Designing an antibody against a HicA family toxin

The site on this bacterial HicA family toxin, part of a type II toxin-antitoxin system, mixes greasy and polar chemistry. Leucines, a phenylalanine and a proline lie among glutamines and charges of both signs, so a binder has to cover nonpolar surface without leaving polar groups buried and unpaired.

Target sequence: MKLPRSLSGADLVAALKRLGYQQTRQAGSHVRMTLSFPRQAHLTVPLARAIPTGTLAALIKDAATHLDTTVEDVLSKIR

Starting antibody Fv: VH: EVQLLESGPELVRLGASVKVSCKASGYALDDYTVYWVKQSHGKSLEWIGYINTDDGITSYNQKFKGKATLTVDKSSSTAFMHLNSLTSEDSAVYYCARPDEDEENKLWFGYWGQGTSVTVSS VL: DIVMTQAAPSVPVTPGESVSISCRSSKSEFDSLYIMYWYWFLQRPGQSPQLLIYREKPGTSGVPDRFSGSGSGTAFTLRISKVEAEDVGVYYCMQNGGGLMTFGGGTKLDVK

Predicted complex (target, then binder):
């Protein structure tokens, strides 16, 4: 799995919105992203200038599960 | 057994409002998003919007923004659709629906209400 | 916005024969910024829609194996082998991507 070398929290939030998530809450340096289809689910995205690689990998894996698709498919939609 | 039971037929006047209910049974309402779909007489289906039943967040087809309002009442296990300022174009059958899951944890549109007929008369 | 088009408003068929119902999207699944989900529904006279196909998979929850879906890009097909008299109704394709749901206009299966 090839992760982006650098992805900000804001960039990930924008990508998740394109995938159908809505921003539902911001608590300090974190944003709650809510998915309603195909599953009701949530992600918490850190508003870092560069999301740590391990955190990014976990968020993408969770998004793929929520979206009933592959990690590779989710990655192809993130820029 | 999972069921979505909609309220009965409505005959309403031009310019009035109507509230259609969709009562969930056989599952916890707040586990699945509820979708609302319009079907004009014998014609195609149109998506109205959906409501996340856990936190009340909605998403609407642009055509129905300002026309439809979606809400949930967790205590009565019921989702609602309110249509305002009714015109003859609002005469239709309205369905609520939710996703299904099978043993492979896939999500499909598997459960539909029976439909609520709304007739707008002059 | 994605438009789903079913060019044939009806298709005649004789029981025991096979039929295909076509649906086209205005946007390729390969060019979208969403994950695109496509569906086939059957609506029998006087009934609510019934899900038949999610993406390319037949429903395992009581949907007969004679129903199958295929498609890529912009073209999607529902195939019904060995049509039965009970298959009469209107078949709708639908896509759901990024929270946008769009139905095709429907194709009536006219079973003789």
């Amino acid at each position: 799995m090839k992760l982006p070398r650098s992805l900000s929290g804001a960039d990930l939030v924008a990508a998740l919105k394109r995938l159908g998530y809505q921003q539902t809450r911001q608590a300090g340096s974190h944003v709650r992203m809510t998915l309603s289809f195909p599953r009701q689910a949530h992600l918490t995205v850190p508003l870092a200038r560069a999301i740590p690689t391990g955190t990014l990998a976990a968020l993408i894996k969770d998004a793929a599960t929520h979206l009933d698709t592959t990690v590779e498919d989710v990655l192809s939609k993130i820029r | 057994e999972v069921q979505l039971l909609e309220s009965g037929p409505e005959l309403v006047r031009l310019g009035a409002s109507v509230k259609v209910s969709c009562k969930a049974s056989g599952y916890a309402l707040d586990d699945y998003t509820v979708y609302w779909v319009k079907q004009s007489h014998g014609k195609s289906l149109e998506w109205i919007g959906y409501i996340n039943t856990d936190d009340g967040i909605t998403s609407y087809n642009q055509k129905f923004k300002g026309k439809a309002t979606l809400t949930v009442d967790k205590s009565s296990s019921t989702a609602f659709m309110h249509l305002n300022s009714l015109t003859s174009e609002d005469s239709a059958v309205y369905y609520c629906a939710r996703p299904d899951e099978d043993e492979e944890n896939k999500l499909w549109f598997g459960y539909w209400g029976q439909g609520t007929s709304v007739t707008v008369s002059s | 916005d994605i438009v789903m088009t079913q060019a044939a408003p009806s298709v005649p068929v004789t029981p025991g024969e096979s039929v295909s119902i076509s649906c086209r999207s205005s946007k390729s699944e390969f060019d979208s910024l969403y994950i695109m989900y496509w569906y086939w529904f059957l609506q029998r006279p006087g009934q609510s829609p019934q899900l038949l196909i999610y993406r390319e998979k037949p429903g395992t929850s009581g949907v007969p194996d004679r129903f199958s879906g295929s498609g890529s890009g912009t073209a999607f097909t529902l195939r019904i082998s060995k049509v039965e008299a009970e298959d009469v109704g209107v078949y709708y394709c639908m896509q759901n991507g990024g929270g946008l749901m769009t139905f095709g206009g429907g194709t009536k299966l006219d079973v003789k």

Every structure and binding outcome here comes from prediction, and none has been measured. Antibody residues are marked heavy or light and numbered sequentially along each chain. Each trial edits the baseline, the best design so far, and is compared with it.

Q: Heavy E101, in CDR-H3, forms a salt bridge with target R39, while heavy W108 in the same loop has no lasting contact. What does heavy E101→L/W108→M do?

A: It brings a predicted gain and becomes the baseline. Heavy L101 gives up the salt bridge and finds no steady partner, while heavy M108 rests against target P38. Light E29 also comes near the like charge of target D73. A flexible methionine may fit against the proline well enough to outweigh these costs, but neither edit can be credited alone.

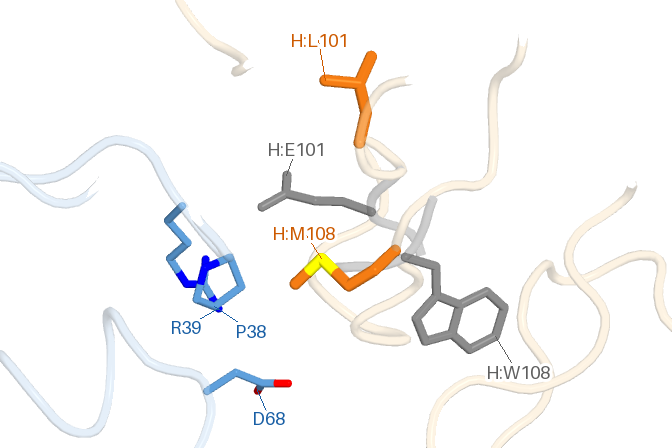
Heavy E101→L/W108→M is shown with target P38, R39 and D68, with old side chains gray, new ones orange and target residues blue. Throughout, dashed lines are the polar contacts of just the one model drawn; only those that persist from model to model count as bonds in the text.

Q: Heavy K106, in CDR-H3, makes no consistent contact, and light R55, in CDR-L2, hydrogen bonds to the backbone of target D68. How does heavy K106→H/light R55→K fare?

A: Predicted binding is far weaker, and the baseline stays. The model cannot place the antibody reliably, so there are no new contacts to read. Lysine keeps arginine's charge but may lack the reach and geometry for that backbone bond, though the histidine could also be responsible.

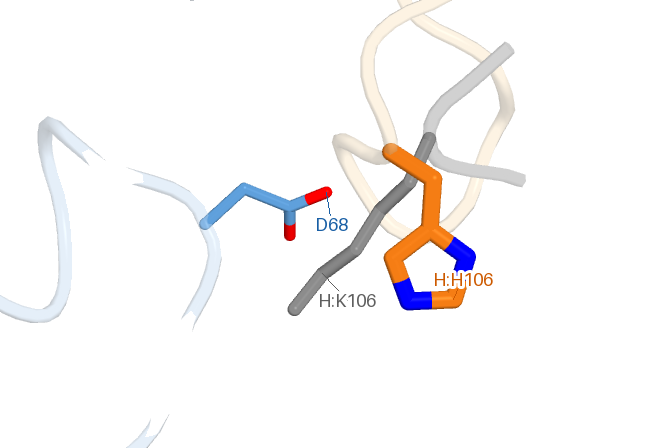
Heavy K106→H is shown with target D68.

Q: In CDR-H2, heavy T53 hydrogen bonds to target Q40 through both backbone and side chain, and heavy I57 lies against target T24 and T34. What follows from heavy T53→R/I57→L?

A: Computed binding goes down, and the edits are dropped. Heavy L57 keeps both threonine contacts and adds target Q22, but heavy R53 holds nothing steadily. Target Q40 gains a bond from heavy D54 while losing those from the backbones of heavy D30, D31 and T33. The long arginine is the likelier culprit, since it seems to disturb the network around this glutamine.

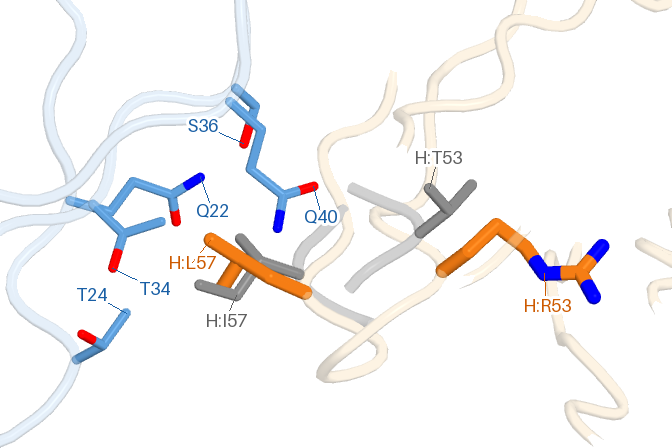
Heavy T53→R/I57→L is shown with target Q22, T24, T34, S36 and Q40.

Q: Light G98, in CDR-L3, just brushes target G20. What happens with light G98→A?

A: The design is predicted to bind more tightly, and the edit joins the baseline. Light A98 makes glancing contact with target R18, L19 and G20. Such faint contacts explain little, but the methyl group may fill a small gap or make the loop less floppy.

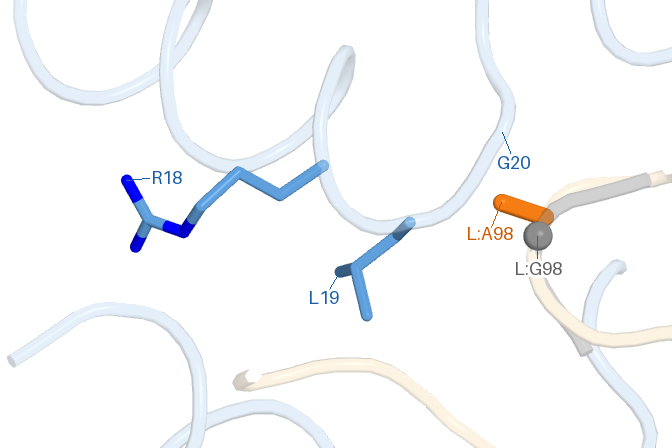
Light G98→A is shown with target R18, L19 and G20.

Q: Light N96, also in CDR-L3, sits against target F37. What is the effect of light N96→F?

A: The result is a large predicted loss, so asparagine stays. No trustworthy complex emerges. Two aromatic rings can pair well, but only where there is room. Target F37 already has heavy Y35 and F109 around it, and another ring probably overcrowds the space.

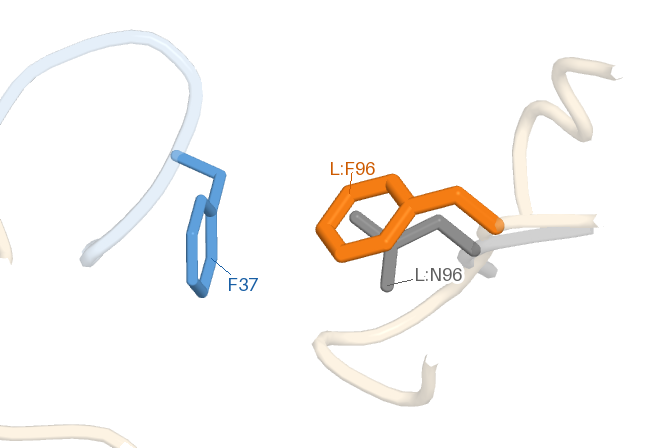
Light N96→F is shown with target F37.

Q: Light L33, in CDR-L1, leans on target R18. Where does light L33→N lead?

A: Predicted binding is about the same, and the baseline keeps leucine. Light N33 hydrogen bonds to target R18, and the backbone of light D31 gains a bond to target K77. Arginine offers both a nonpolar stem and a polar tip, so one kind of contact may simply replace another of similar worth.

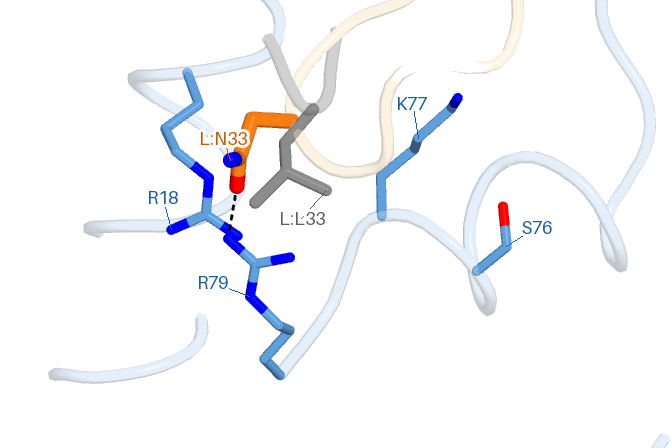
Light L33→N is shown with target R18, S76, K77 and R79.

Q: Heavy Y35, in CDR-H1, presses against target F37. What comes of removing its hydroxyl with heavy Y35→F?

A: Computed binding drops sharply, and tyrosine is retained. Heavy F35 still meets target F37, and heavy N52 gains a bond to the backbone of target L35. However, the bonds from heavy D31 to target Q40 and from heavy Y50 to target Q22 disappear, as does the contact of heavy I57 with target T34. The hydroxyl may help position the heavy chain's binding surface, even without a bond of its own to the target.

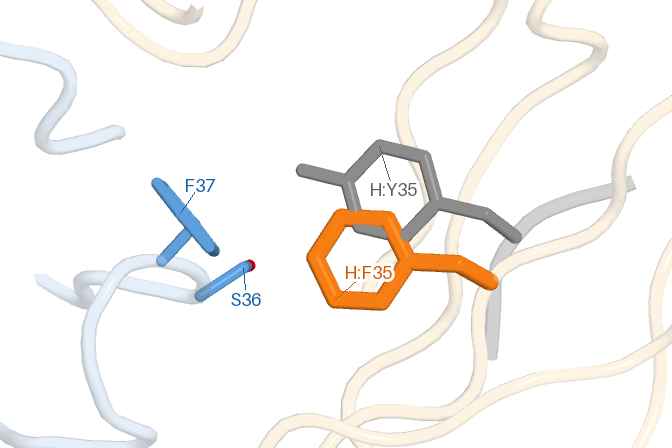
Heavy Y35→F is shown with target S36 and F37.

Q: Heavy T58, in CDR-H2, grazes target Q22, while light I35, in CDR-L1, nestles among target L19, L67, T69 and K77. How does heavy T58→P/light I35→G turn out?

A: This variant is predicted to bind much more weakly and is set aside. Its placement is too uncertain to assign contacts. Glycine removes the side chain that covers a largely nonpolar patch, and proline may distort the heavy chain's backbone. Either could account for the result.

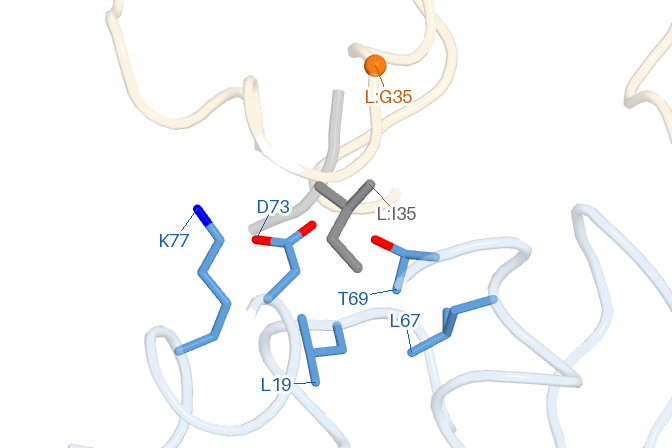
Light I35→G is shown with target L19, L67, T69, D73 and K77, with the variant laid onto the earlier design's pose.

Q: Heavy I57 covers target T24 and T34, and heavy D100, in CDR-H3, touches target F37. What does heavy I57→A/D100→G bring?

A: It brings a large predicted loss, leaving the baseline unchanged. Heavy A57 only skims target T24, and heavy G100 has no stable contact. Heavy D54 settles against target Q40, but backbone bonds from heavy D31 to target Q40 and from light Y34 to target K77 are lost. Trimming both side chains probably loosens the fit, with the share of each unknown.

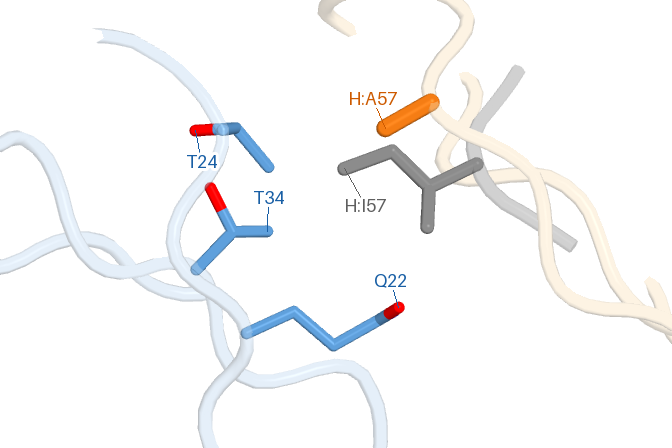
Heavy I57→A is shown with target Q22, T24 and T34.

Q: Heavy N52, in CDR-H2, hydrogen bonds to target S36 and lies against it and target Q40, while light N96 adjoins target F37. What about heavy N52→H/light N96→L?

A: Predicted binding is weaker, and both asparagines stay. Heavy H52 contacts target T34, S36 and Q40 but lacks the bond to the serine, and heavy Y50 loses its bond to target Q22. Light L96 still touches target F37. The missing hydrogen bonds are a plausible cause, although leucine may also fit less well.

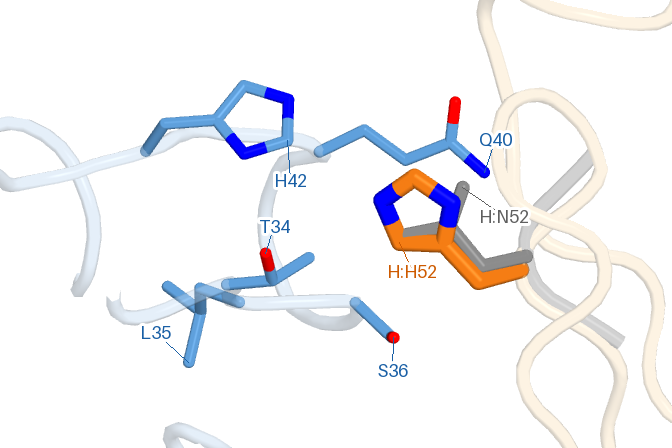
Heavy N52→H is shown with target T34, L35, S36, Q40 and H42.

Q: Heavy D31, in CDR-H1, bonds to target Q40 through its backbone. How does heavy D31→E compare?

A: Computed binding goes up, and this becomes the baseline. Heavy E31 now only brushes target Q40, while light L33 gains contact with target K77 elsewhere in the interface. The local contacts do not explain the result, though a subtle shift in how the antibody sits might.

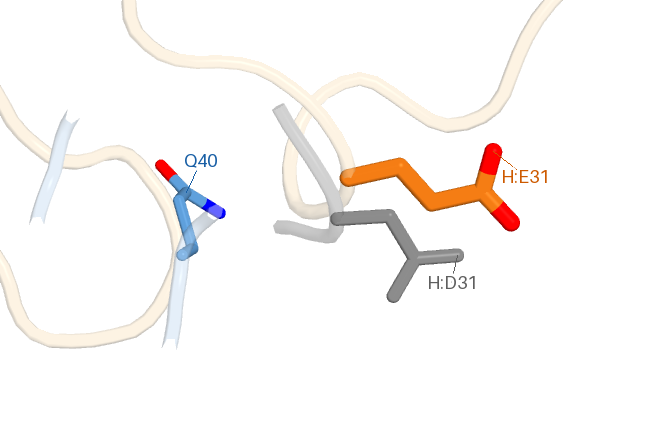
Heavy D31→E is shown with target Q40.

Q: Heavy D54, in CDR-H2, has only faint contact with target Q40 and H42. What results from heavy D54→S?

A: The design is predicted to bind more weakly, so aspartate remains. Heavy S54 grazes target Q40, and new bonds join heavy N52 to that glutamine and the backbones of light E29 and S32 to target K77. Yet heavy D30 and T33 lose their backbone bonds to target Q40, and heavy T33 no longer sits snugly against target S36. The original grip on this loop appears to be worth more than its replacements.

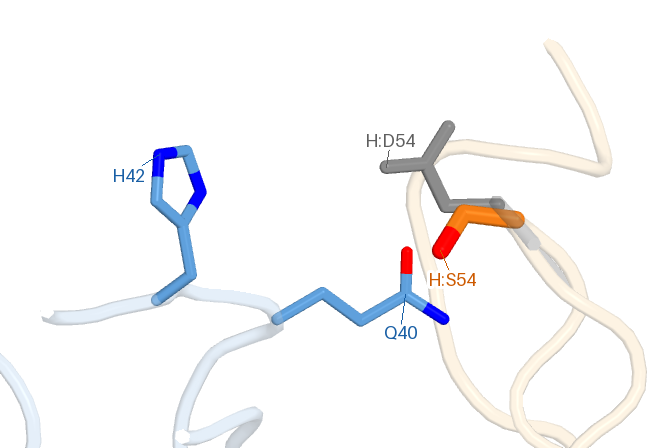
Heavy D54→S is shown with target Q40 and H42.

Q: Heavy I57 rests on target T24 and T34, and heavy F109, in CDR-H3, meets target F37. What happens with heavy I57→A/F109→N?

A: There is a predicted loss, and neither edit is kept. Heavy A57 only skims target Q22 and T24, and heavy N109 has no steady partner. Heavy N52, D54 and D55 gain bonds to target L35, H42 and T34, respectively. Meanwhile heavy Y50 loses its bond to target Q22, and target K77 loses its salt bridge with light E29 and its contact with light L33. The added polar bonds apparently do not repay these losses.

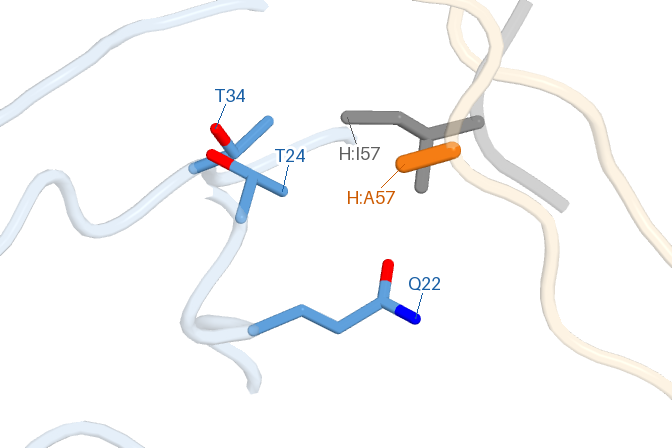
Heavy I57→A is shown with target Q22, T24 and T34.

Q: Heavy N52 bonds to target S36 and touches target Q40, whereas heavy E103, in CDR-H3, has no regular contact. How does heavy N52→I/E103→P perform?

A: Predicted binding is much weaker, and the baseline holds. Heavy I52 lies against target T34, S36 and Q40 without the hydrogen bond, and heavy P103 meets target R39. Other contacts appear, including a salt bridge from heavy K106 to target D68, but heavy I57 leaves target T34 and light E29 loses its salt bridge to target K77. Isoleucine, like histidine earlier, forfeits the serine bond, which suggests that the bond matters, although neither trial isolates it.

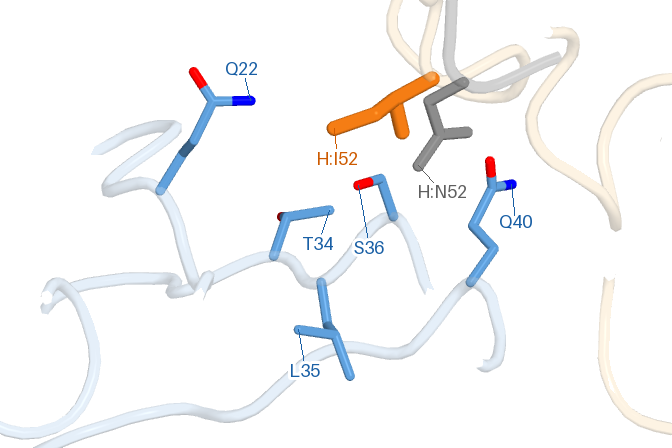
Heavy N52→I is shown with target Q22, T34, L35, S36 and Q40.

Q: Light I35 sits among target L19, L67 and T69 in the current baseline. What does light I35→R do?

A: Computed binding falls steeply, and isoleucine stays. Light R35 finds no lasting contact, and light E29 loses both its salt bridge to target K77 and its closeness to target D73. Despite the acidic residues nearby, this patch seems to need a compact nonpolar side chain, a reading that also fits the earlier glycine variant.

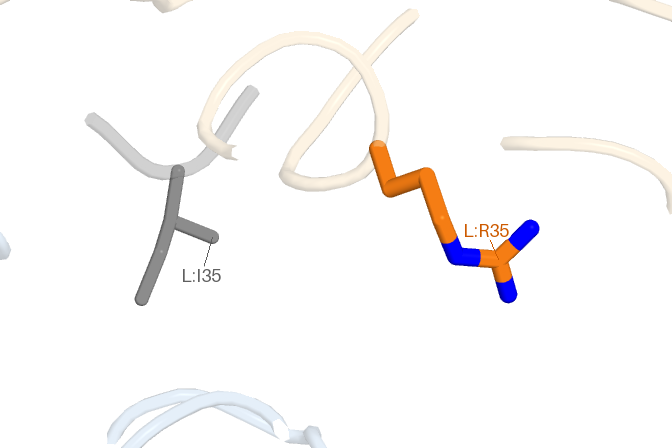
Light I35→R is shown with the old binder laid onto the new pose and no target residue close enough to draw.

The best design overall carries heavy D31→E/E101→L/W108→M and light G98→A. It shows a large predicted gain over the start, and its interface is modelled with moderate confidence.

Final design: VH: EVQLLESGPELVRLGASVKVSCKASGYALDEYTVYWVKQSHGKSLEWIGYINTDDGITSYNQKFKGKATLTVDKSSSTAFMHLNSLTSEDSAVYYCARPDLDEENKLMFGYWGQGTSVTVSS VL: DIVMTQAAPSVPVTPGESVSISCRSSKSEFDSLYIMYWYWFLQRPGQSPQLLIYREKPGTSGVPDRFSGSGSGTAFTLRISKVEAEDVGVYYCMQNGAGLMTFGGGTKLDVK

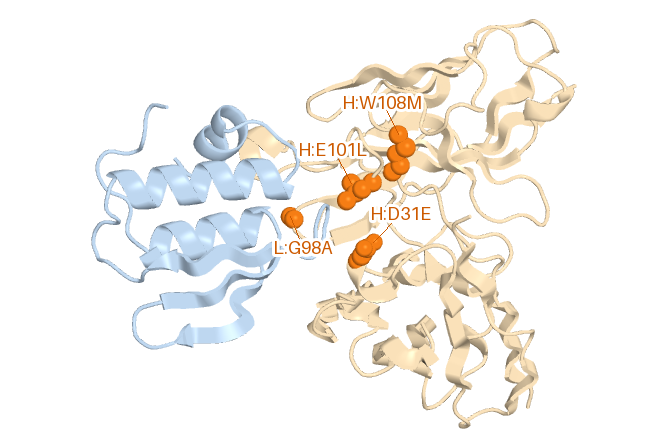
The whole final complex is shown with the target pale blue, the binder pale orange and the side chains that differ from the start as orange spheres.

The predictions favor a binder that holds the target loop from S36 to Q40 with both nonpolar contact and well-placed hydrogen bonds. Target F37 is surrounded by heavy Y35, P99 and F109 and light Y37 and N96, while heavy L107 covers target P38. The favored arrangement keeps the existing aromatic rings, including the hydroxyl of heavy Y35, and a modest side chain at light 96. Target S36 and Q40 are suited by the small polar side chains of heavy T33, N52 and T53, along with backbone bonds and a neighboring aspartate at heavy 54.

On the flanks, the predictions favor branched nonpolar side chains: light I35 on the target's leucine patch and, less certainly, heavy I57 over target T24 and T34. Light 33 accepts leucine or asparagine. The predicted gains come from glutamate at heavy 31, alanine at light 98, and the pair of leucine at heavy 101 and methionine at heavy 108. The changes to avoid are crowding target F37, stripping away its neighbors, putting a charged arginine on the leucine patch, and trading the backbone bonds to target Q40 for new bonds elsewhere.